Interviewer: The target is a DUF2969 domain-containing protein from Fructilactobacillus: MMARRKKEIEITVIDNPEDSNVRLVQINGHTIGTITQSDNRFDCVVGDSIFHEKSEEEALHQVVREYNLHQR

The starting antibody Fv, numbered sequentially along each chain, is: VH: QVQLVQSGAEVKKPGSSVKVSCKASGGFSDIDIVSWVRQAPGQGLEYLGYILMFLLTARYNQKFKGRVTITADKSTSTAYMELSSLRSEDTAVYYCARRVAGFGGEPPKMYWGQGTMVTVSS VL: DVVMTQSPLSLPVTLGQPASISCRSSQSLLDSDGYNFLYWFQQRPGQSPRRLIYKASNRDSGVPDRFSGSGSGTDFTLKISRVEAEDVGVYYCMQTLQYPETFGQGTKLEIK

Backbone model:
Amino acid sequence: MMARRKKEIEITVIDNPEDSNVRLVQINGHTIGTITQSDNRFDCVVGDSIFHEKSEEEALHQVVREYNLHQR
Amino acid sequence: QVQLVQSGAEVKKPGSSVKVSCKASGGFSDIDIVSWVRQAPGQGLEYLGYILMFLLTARYNQKFKGRVTITADKSTSTAYMELSSLRSEDTAVYYCARRVAGFGGEPPKMYWGQGTMVTVSS
Amino acid sequence: DVVMTQSPLSLPVTLGQPASISCRSSQSLLDSDGYNFLYWFQQRPGQSPRRLIYKASNRDSGVPDRFSGSGSGTDFTLKISRVEAEDVGVYYCMQTLQYPETFGQGTKLEIK
């Protein structure tokens, strides 16, 4: 039995093809934020907001949380 | 039209644990946040913490550090809050709340469960 | 933690008259995008809370237009242009800009 699914909101994380230190956080292929690693710091950008996190997991959490809070 | 259904009332002894469930109709998306809030009898609302569905990562109000665990199971569309080392002052109605971000043409929505009364008495 | 302070804590109002509830935060709730992460909730007796206003001034779906929110930064107001009997309950402001999210103490609205 095939269930008809509505458009799912799915997050994917990919390396920026132009800079492997930058990861793109995407919803259905649309980039919503970026994470840049430099040594022991993860800097994430969502819109005009910039966050500094201690791990990639915390950075991913923050990007998606910020998107949820700012959903227009 | 009920979006969040919580488990039934509980009566617990001090020192035990309680686990409250919160089932969302229609499932969770990766950008959903489920928050847990409690209200002691005659008191205001107190925030416990939340879980972000993407990585199932939770954050907790430091006031409850070590006693609250928030989890979720995407396959059953259910979030859980477990409070351990119960005390009489933990007697409260516990609510789950789901923030659904807007996407496409849909506006953002927030849904509340019906509440779960937890009574802690000796 | 961001402290949210509501006034008044008790608000008796005559049916049909306006009501106004103030909420002040210990830090600005205005983010770099120009949005205020301040929310208003209503809790009728014996019911779950219900969101009325999101991002300081946006009325949630199904909320009557007699409710309005205003303010920016640290000072916010919820107004009810003409109070109806169904408006009895406790009103809370909440901020979501800084973790953990925090609520004001609540304002109990009563008729009379």

All structures and binding effects here are predictions, and experiments might show something different.

What does VH D30L do?

Designer: The modelled interface is about as good as before, so the starting design remains the template. Aspartate rests against target E10 and I11 and hydrogen-bonds to the I11 backbone. Leucine keeps only the I11 packing, which suggests that the bond is dispensable here.

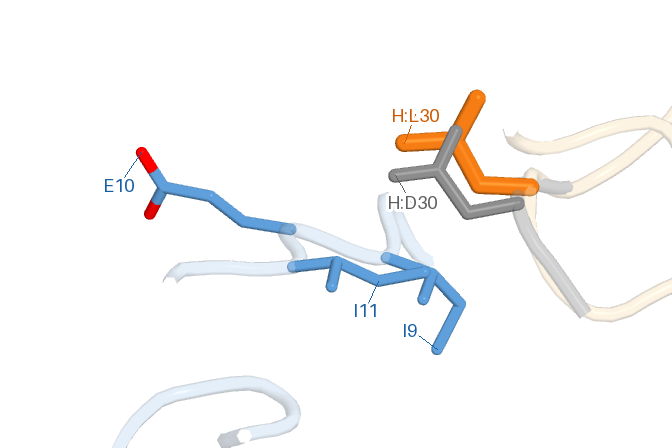
VH D30L beside target I9, E10 and I11, with the old side chain gray, the new one orange and target residues blue. The close-ups each come from a single predicted structure, whose polar contacts are dashed; the description keeps to bonds found in a majority of the models.

Interviewer: How about VL S32P?

Designer: It outperforms the template in silico and takes its place. Serine only grazes target D48 and S49, whereas proline settles against both. Its ring adds nonpolar surface and may also steady CDR-L1.

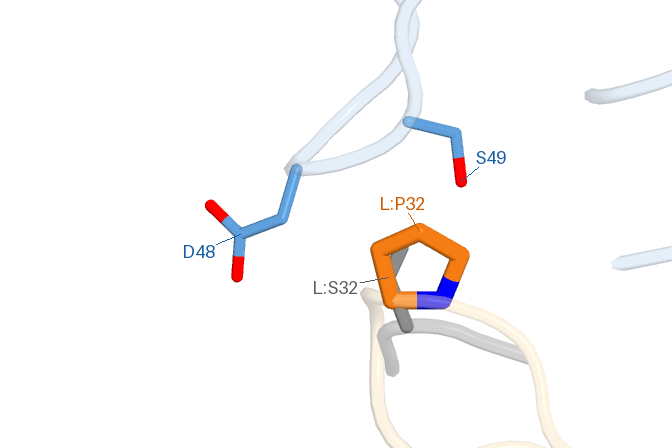
VL S32P with target D48 and S49.

Interviewer: What happens with VH T57R and VL P32Y together?

Designer: The modelled interface deteriorates sharply, and neither edit is kept. Arginine trades threonine's hydrogen bond to target H61 for packing there and salt bridges to E57 and E58. Tyrosine retains proline's contact with target S49 but loses D48. The new charge pairs look attractive, yet the mutant suffers, and the cost cannot be assigned to either edit alone.

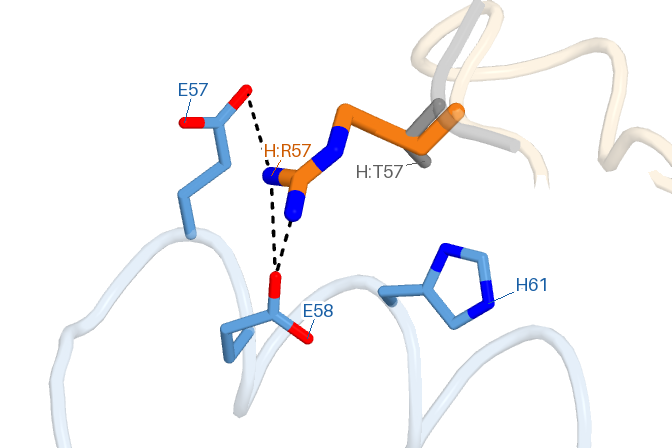
VH T57R with target E57, E58 and H61.

Interviewer: And VH I31P?

Designer: The modelled interface improves, making this the template. Like isoleucine, proline touches target I9, I11 and Y67 and makes a backbone hydrogen bond to N68, though it gives up I27 and V64. Next door, VH D30 gains a backbone-to-backbone bond with target I9 and contact with E10. Proline may favor a CDR-H1 shape that suits this stretch of the target.

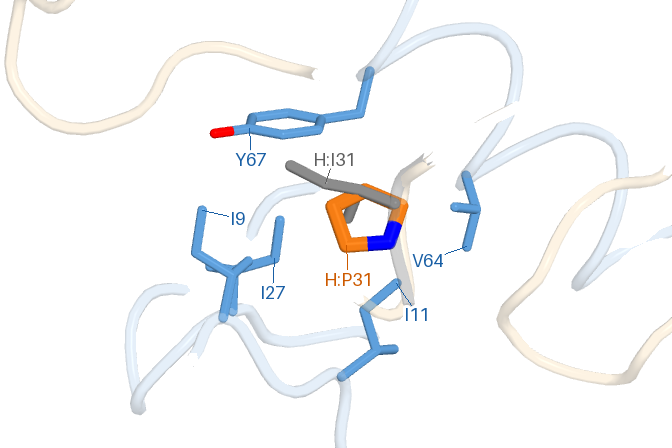
VH I31P among target I9, I11, I27, V64 and Y67.

Interviewer: What comes of VH L52W?

Designer: It underperforms badly in silico and is dropped. Leucine lies against H61 and V64 on the target helix. With tryptophan, the binder cannot be placed reliably, so there are no new contacts to read. The large ring plausibly needs more room than the helix leaves.

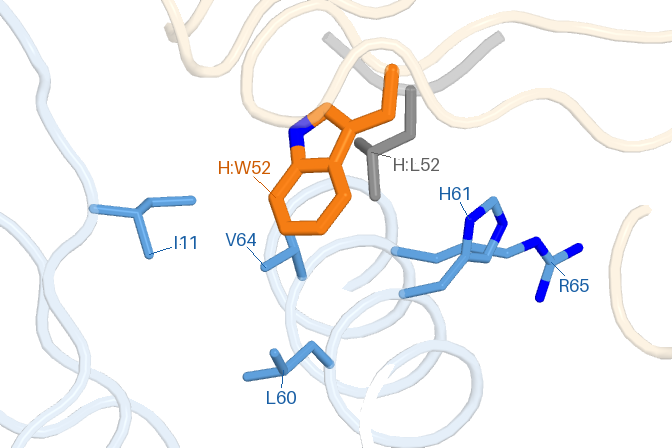
VH L52W laid onto the template's pose, with target I11, L60, H61, V64 and R65.

Interviewer: How does VH D30F fare?

Designer: This mutant also heavily underperforms the template in silico. Aspartate contacts target I9, E10 and I11, while the phenylalanine mutant has no dependable binding arrangement. Since leucine is tolerated on the starting design, aromatic bulk seems a likelier cause than lost charge, although the loop now also carries VH P31.

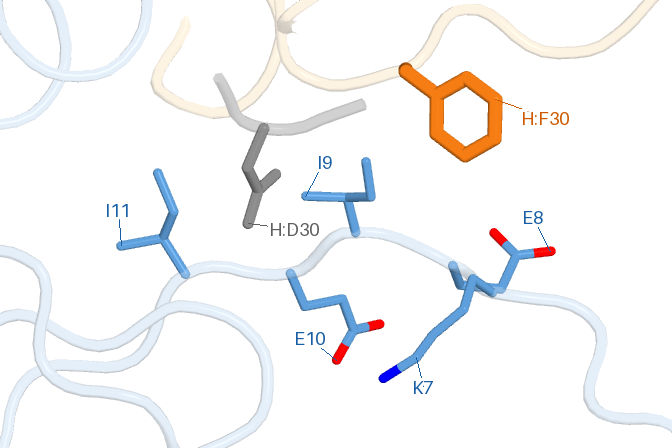
VH D30F laid onto the template's pose, with target K7, E8, I9, E10 and I11.

Interviewer: What about VL T96R?

Designer: The modelled interface deteriorates greatly, so threonine stays. The backbone hydrogen bond to target R65 survives, and arginine adds contact with L69. Elsewhere, VH R59 loses its bond to target Q62, VH A101 leaves target Y67, and VH R99 changes how it bonds to target N68. A long, positive side chain near target R65 may unsettle the surrounding fit.

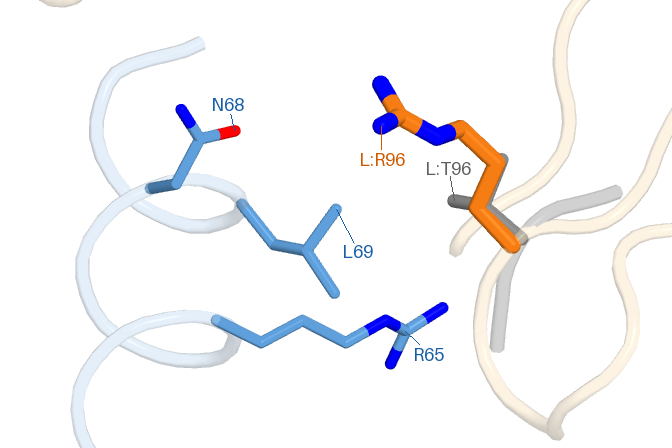
VL T96R with target R65, N68 and L69.

Interviewer: What is the effect of VL D33S?

Designer: It underperforms in silico and is set aside. Despite sharing the negative charge of target D48, aspartate lies against D48 and H70 and hydrogen-bonds to S49 and the D48 backbone. Serine replaces all this with a bond to target R72, and VH P31 loses contact with target Y67. In this template, aspartate's network seems worth the repulsion.

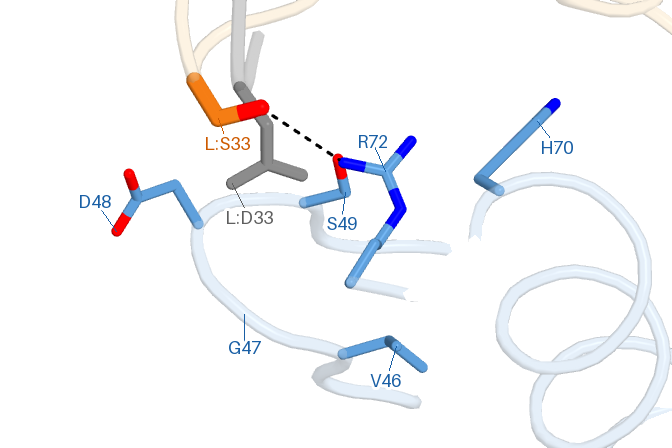
VL D33S near target D48, S49, H70 and R72.

Interviewer: And VH D32H?

Designer: It underperforms by a wide margin in silico, leaving the template unchanged. Aspartate only brushes target N68, yet histidine leaves the binder's placement uncertain. The contacts do not explain this, though aspartate might support the shape of its own loop.

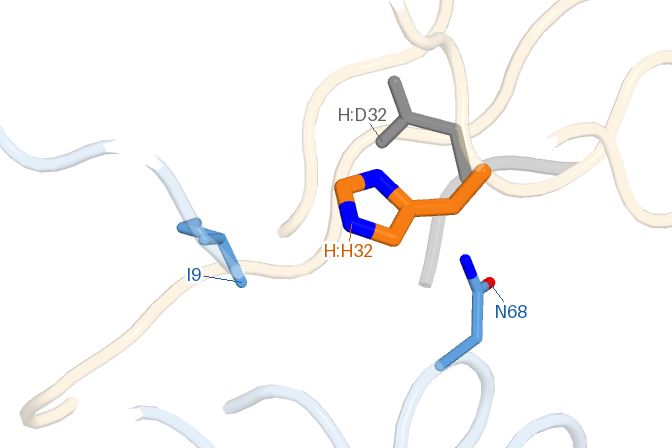
VH D32H laid onto the template's pose, with target I9 and N68.

Interviewer: What does VH G102F change?

Designer: The modelled interface holds steady, and glycine is retained. Both residues hydrogen-bond to target Y67 and Q71 through their backbone. The added ring finds no lasting contact of its own.

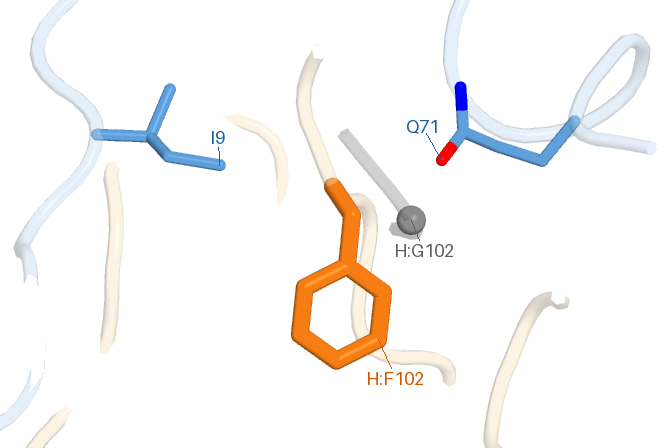
VH G102F with target I9 and Q71.

Interviewer: How does VH V100L compare?

Designer: It roughly ties with the template in silico and is not adopted. Valine skims target Q71, and leucine skims N68, so neither is much engaged. A salt bridge appears between VH E106 and target K6, with no evident overall benefit.

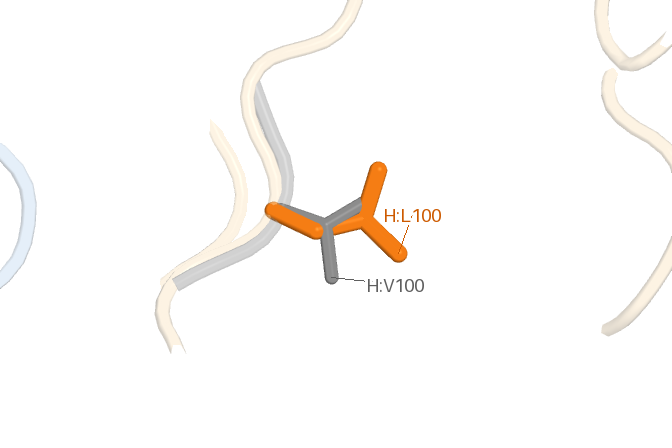
VH V100L, with no target residue close enough to be drawn.

Interviewer: What happens with VH F54M?

Designer: The modelled interface deteriorates, so phenylalanine stays. Its ring covers a hydrophobic patch formed by target I11, L60 and V64. Methionine misses V64, and VH D30 loses contact with target E10. New contacts from VH L55 to target H61 and VH P108 to target R72 do not make up the difference. A flexible chain may fill this patch less well.

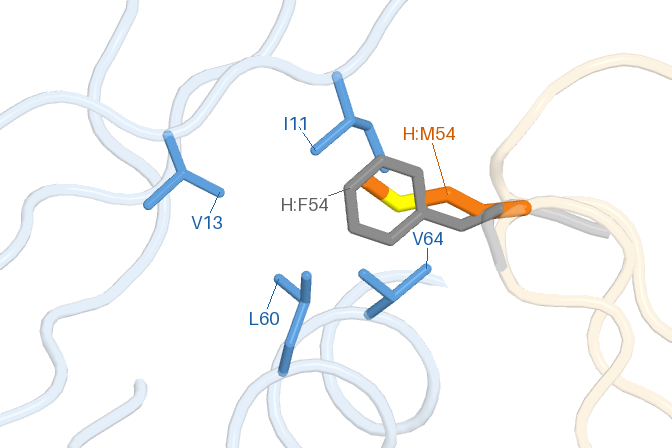
VH F54M with target I11, V13, L60 and V64.

Interviewer: And VH D32H combined with VH A101M?

Designer: The pair severely underperforms in silico and is discarded. In the template, alanine sits against target Y67 and N68, and aspartate hardly reaches N68. The mutant yields no trustworthy pose. VH D32H does that alone, so this says little about methionine.

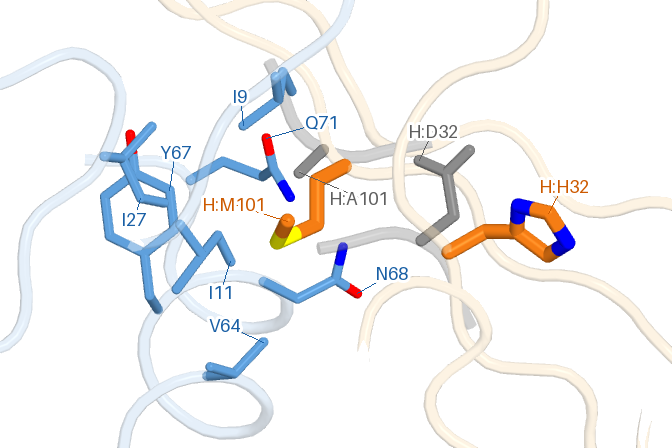
VH A101M and VH D32H near target I9, I11, Y67, N68 and Q71.

Interviewer: What about VH F103Y?

Designer: It performs about level in silico, and the template keeps phenylalanine. Either ring lies against target I9, I27 and N28. The extra hydroxyl appears to be accommodated without finding a hydrogen-bond partner on the target.

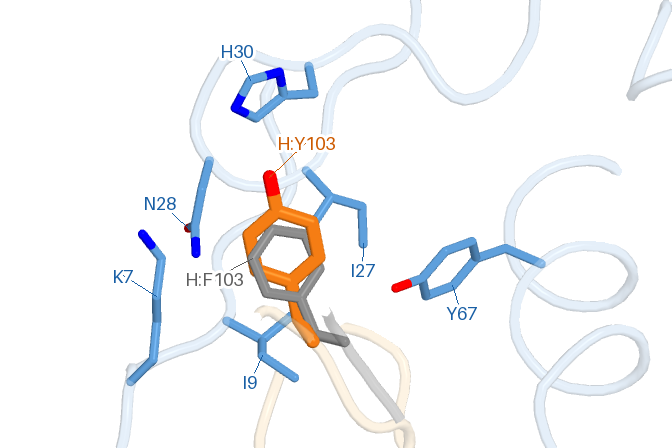
VH F103Y near target I9, I27, N28 and H30.

Interviewer: How do VH A101H and VL D33L do together?

Designer: The modelled interface deteriorates steeply, and neither is carried forward. Compared with alanine, histidine keeps target Y67, loses N68, reaches I9 and bonds to Q71. Leucine touches target D48 but lacks aspartate's hydrogen bonds and H70 contact. Backbone bonds from VH R99 to target N68 and VH G102 to target Y67 also vanish. Crowding in CDR-H3, lost polar contacts in CDR-L1, or both could be responsible.

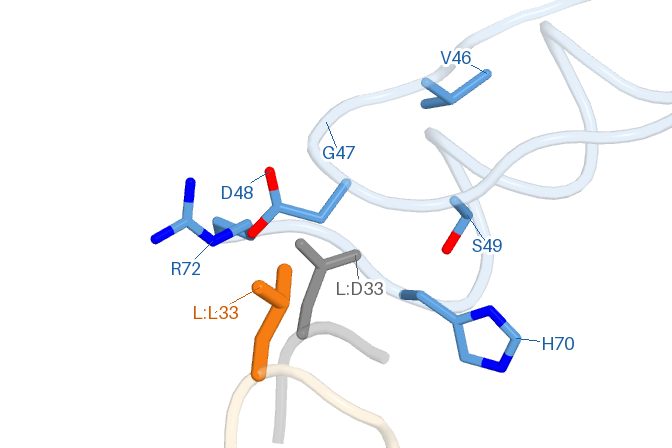
VL D33L near target G47, D48, S49 and H70.

Interviewer: What comes of VH R99G with VL Y99E?

Designer: This mutant outperforms in silico and becomes the template. Glycine gives up arginine's packing against target N68 and L69 but preserves the backbone bond to N68. In VL, tyrosine has no stable target contact, whereas glutamate lies against target R65 and forms a salt bridge with it. Adding an acid and removing a base plausibly suits the surroundings of that arginine, but neither edit is tested alone.

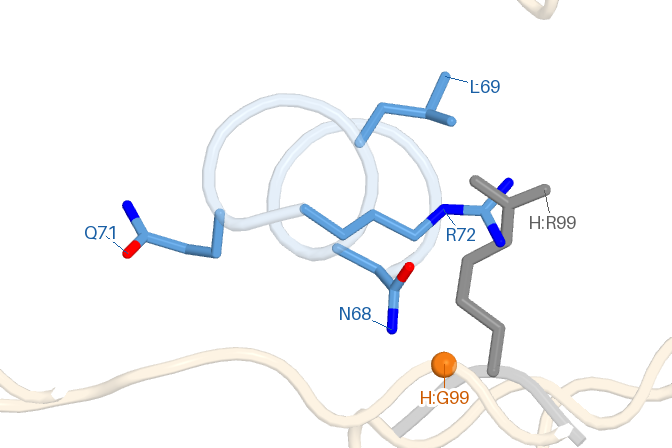
VH R99G with target N68, L69, Q71 and R72.

Interviewer: And VH P31A with VL D33S?

Designer: The modelled interface comes out about even, so the template stands. Alanine keeps target I9 and the backbone bond to N68 but loses I11 and Y67. Serine makes only glancing contact with target D48, S49 and H70, without aspartate's hydrogen bonds.

The contacts do not readily explain the tie, given the cost of VL D33S earlier. In this template, VL D33 lies near target E66 as well as D48, so removing its charge may offset more of the loss.

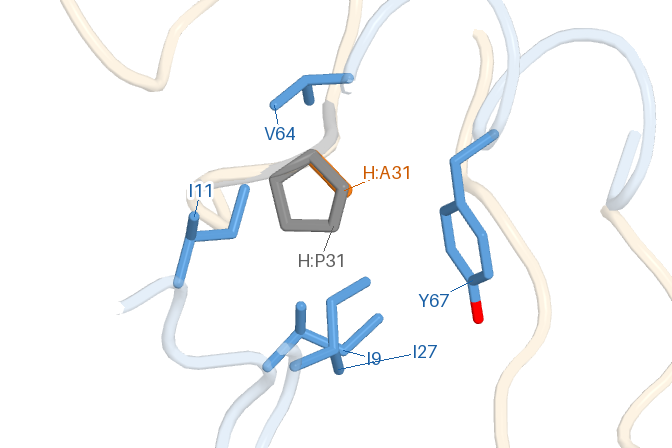
VH P31A among target I9, I11, I27, V64 and Y67.

Interviewer: What does VH F54L do?

Designer: It roughly matches the template in silico and is not taken up. Leucine holds target I11 and L60 but loses V64, while VH L55 gains target H61 and VH P31 loses target I11. Methionine also loses V64, so that contact alone cannot explain their different outcomes. Leucine's branched shape may fit better, or the newer template may be more forgiving.

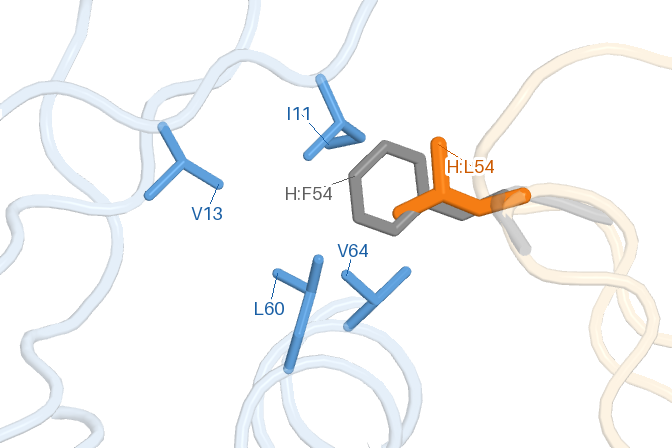
VH F54L with target I11, V13, L60 and V64.

Interviewer: Which design ranks highest overall?

Designer: The one carrying VH I31P, VH R99G, VL S32P and VL Y99E. It far outperforms the starting design in silico, and its interface is predicted with confidence.

Its sequence is: VH: QVQLVQSGAEVKKPGSSVKVSCKASGGFSDPDIVSWVRQAPGQGLEYLGYILMFLLTARYNQKFKGRVTITADKSTSTAYMELSSLRSEDTAVYYCARGVAGFGGEPPKMYWGQGTMVTVSS VL: DVVMTQSPLSLPVTLGQPASISCRSSQSLLDPDGYNFLYWFQQRPGQSPRRLIYKASNRDSGVPDRFSGSGSGTDFTLKISRVEAEDVGVYYCMQTLQEPETFGQGTKLEIK

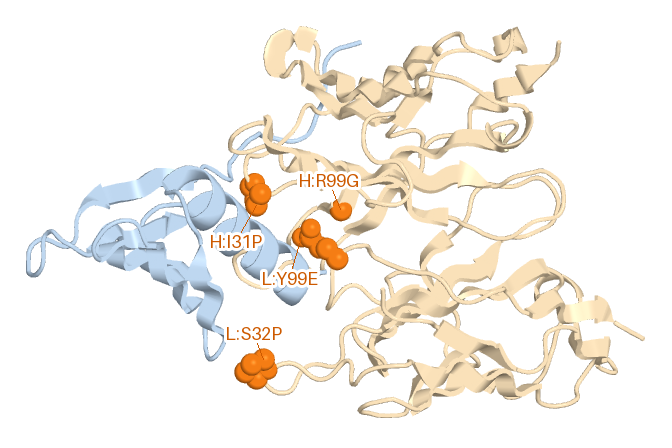
The whole final complex, with the target pale blue, the binder pale orange and side chains that differ from the start as orange spheres.

Interviewer: What does this target want from a binder?

Designer: The predictions favor a close hydrophobic fit bordered by polar contacts. VH L52, F54 and L55 cover the patch around target I11, L60 and V64, with phenylalanine or leucine suitable at VH 54. VH F103 meets target I27 and N28, and tyrosine serves about as well.

Along the target helix, VH Y50, T57 and R59 hydrogen-bond to target H61, while VL E99 and E101 pair with target R65. The support for glutamate at VL 99 comes jointly with glycine at VH 99. Target Y67 and N68 are held partly by backbone bonds from VH P31, G99 and G102, so loop shape probably matters alongside side-chain chemistry.

Proline is favored at VH 31, against target I9 and I11, and at VL 32, against target D48 and S49. Aspartate at VL 33 supplies hydrogen bonds nearby, though its advantage seems to depend on context.

The predictions disfavor tryptophan at VH 52, phenylalanine at VH 30, histidine at VH 32, arginine at VL 96 and, less strongly, methionine at VH 54. Extra bulk or a new salt bridge is no assurance of better predicted binding, and each is best judged by what happens to the contacts around it.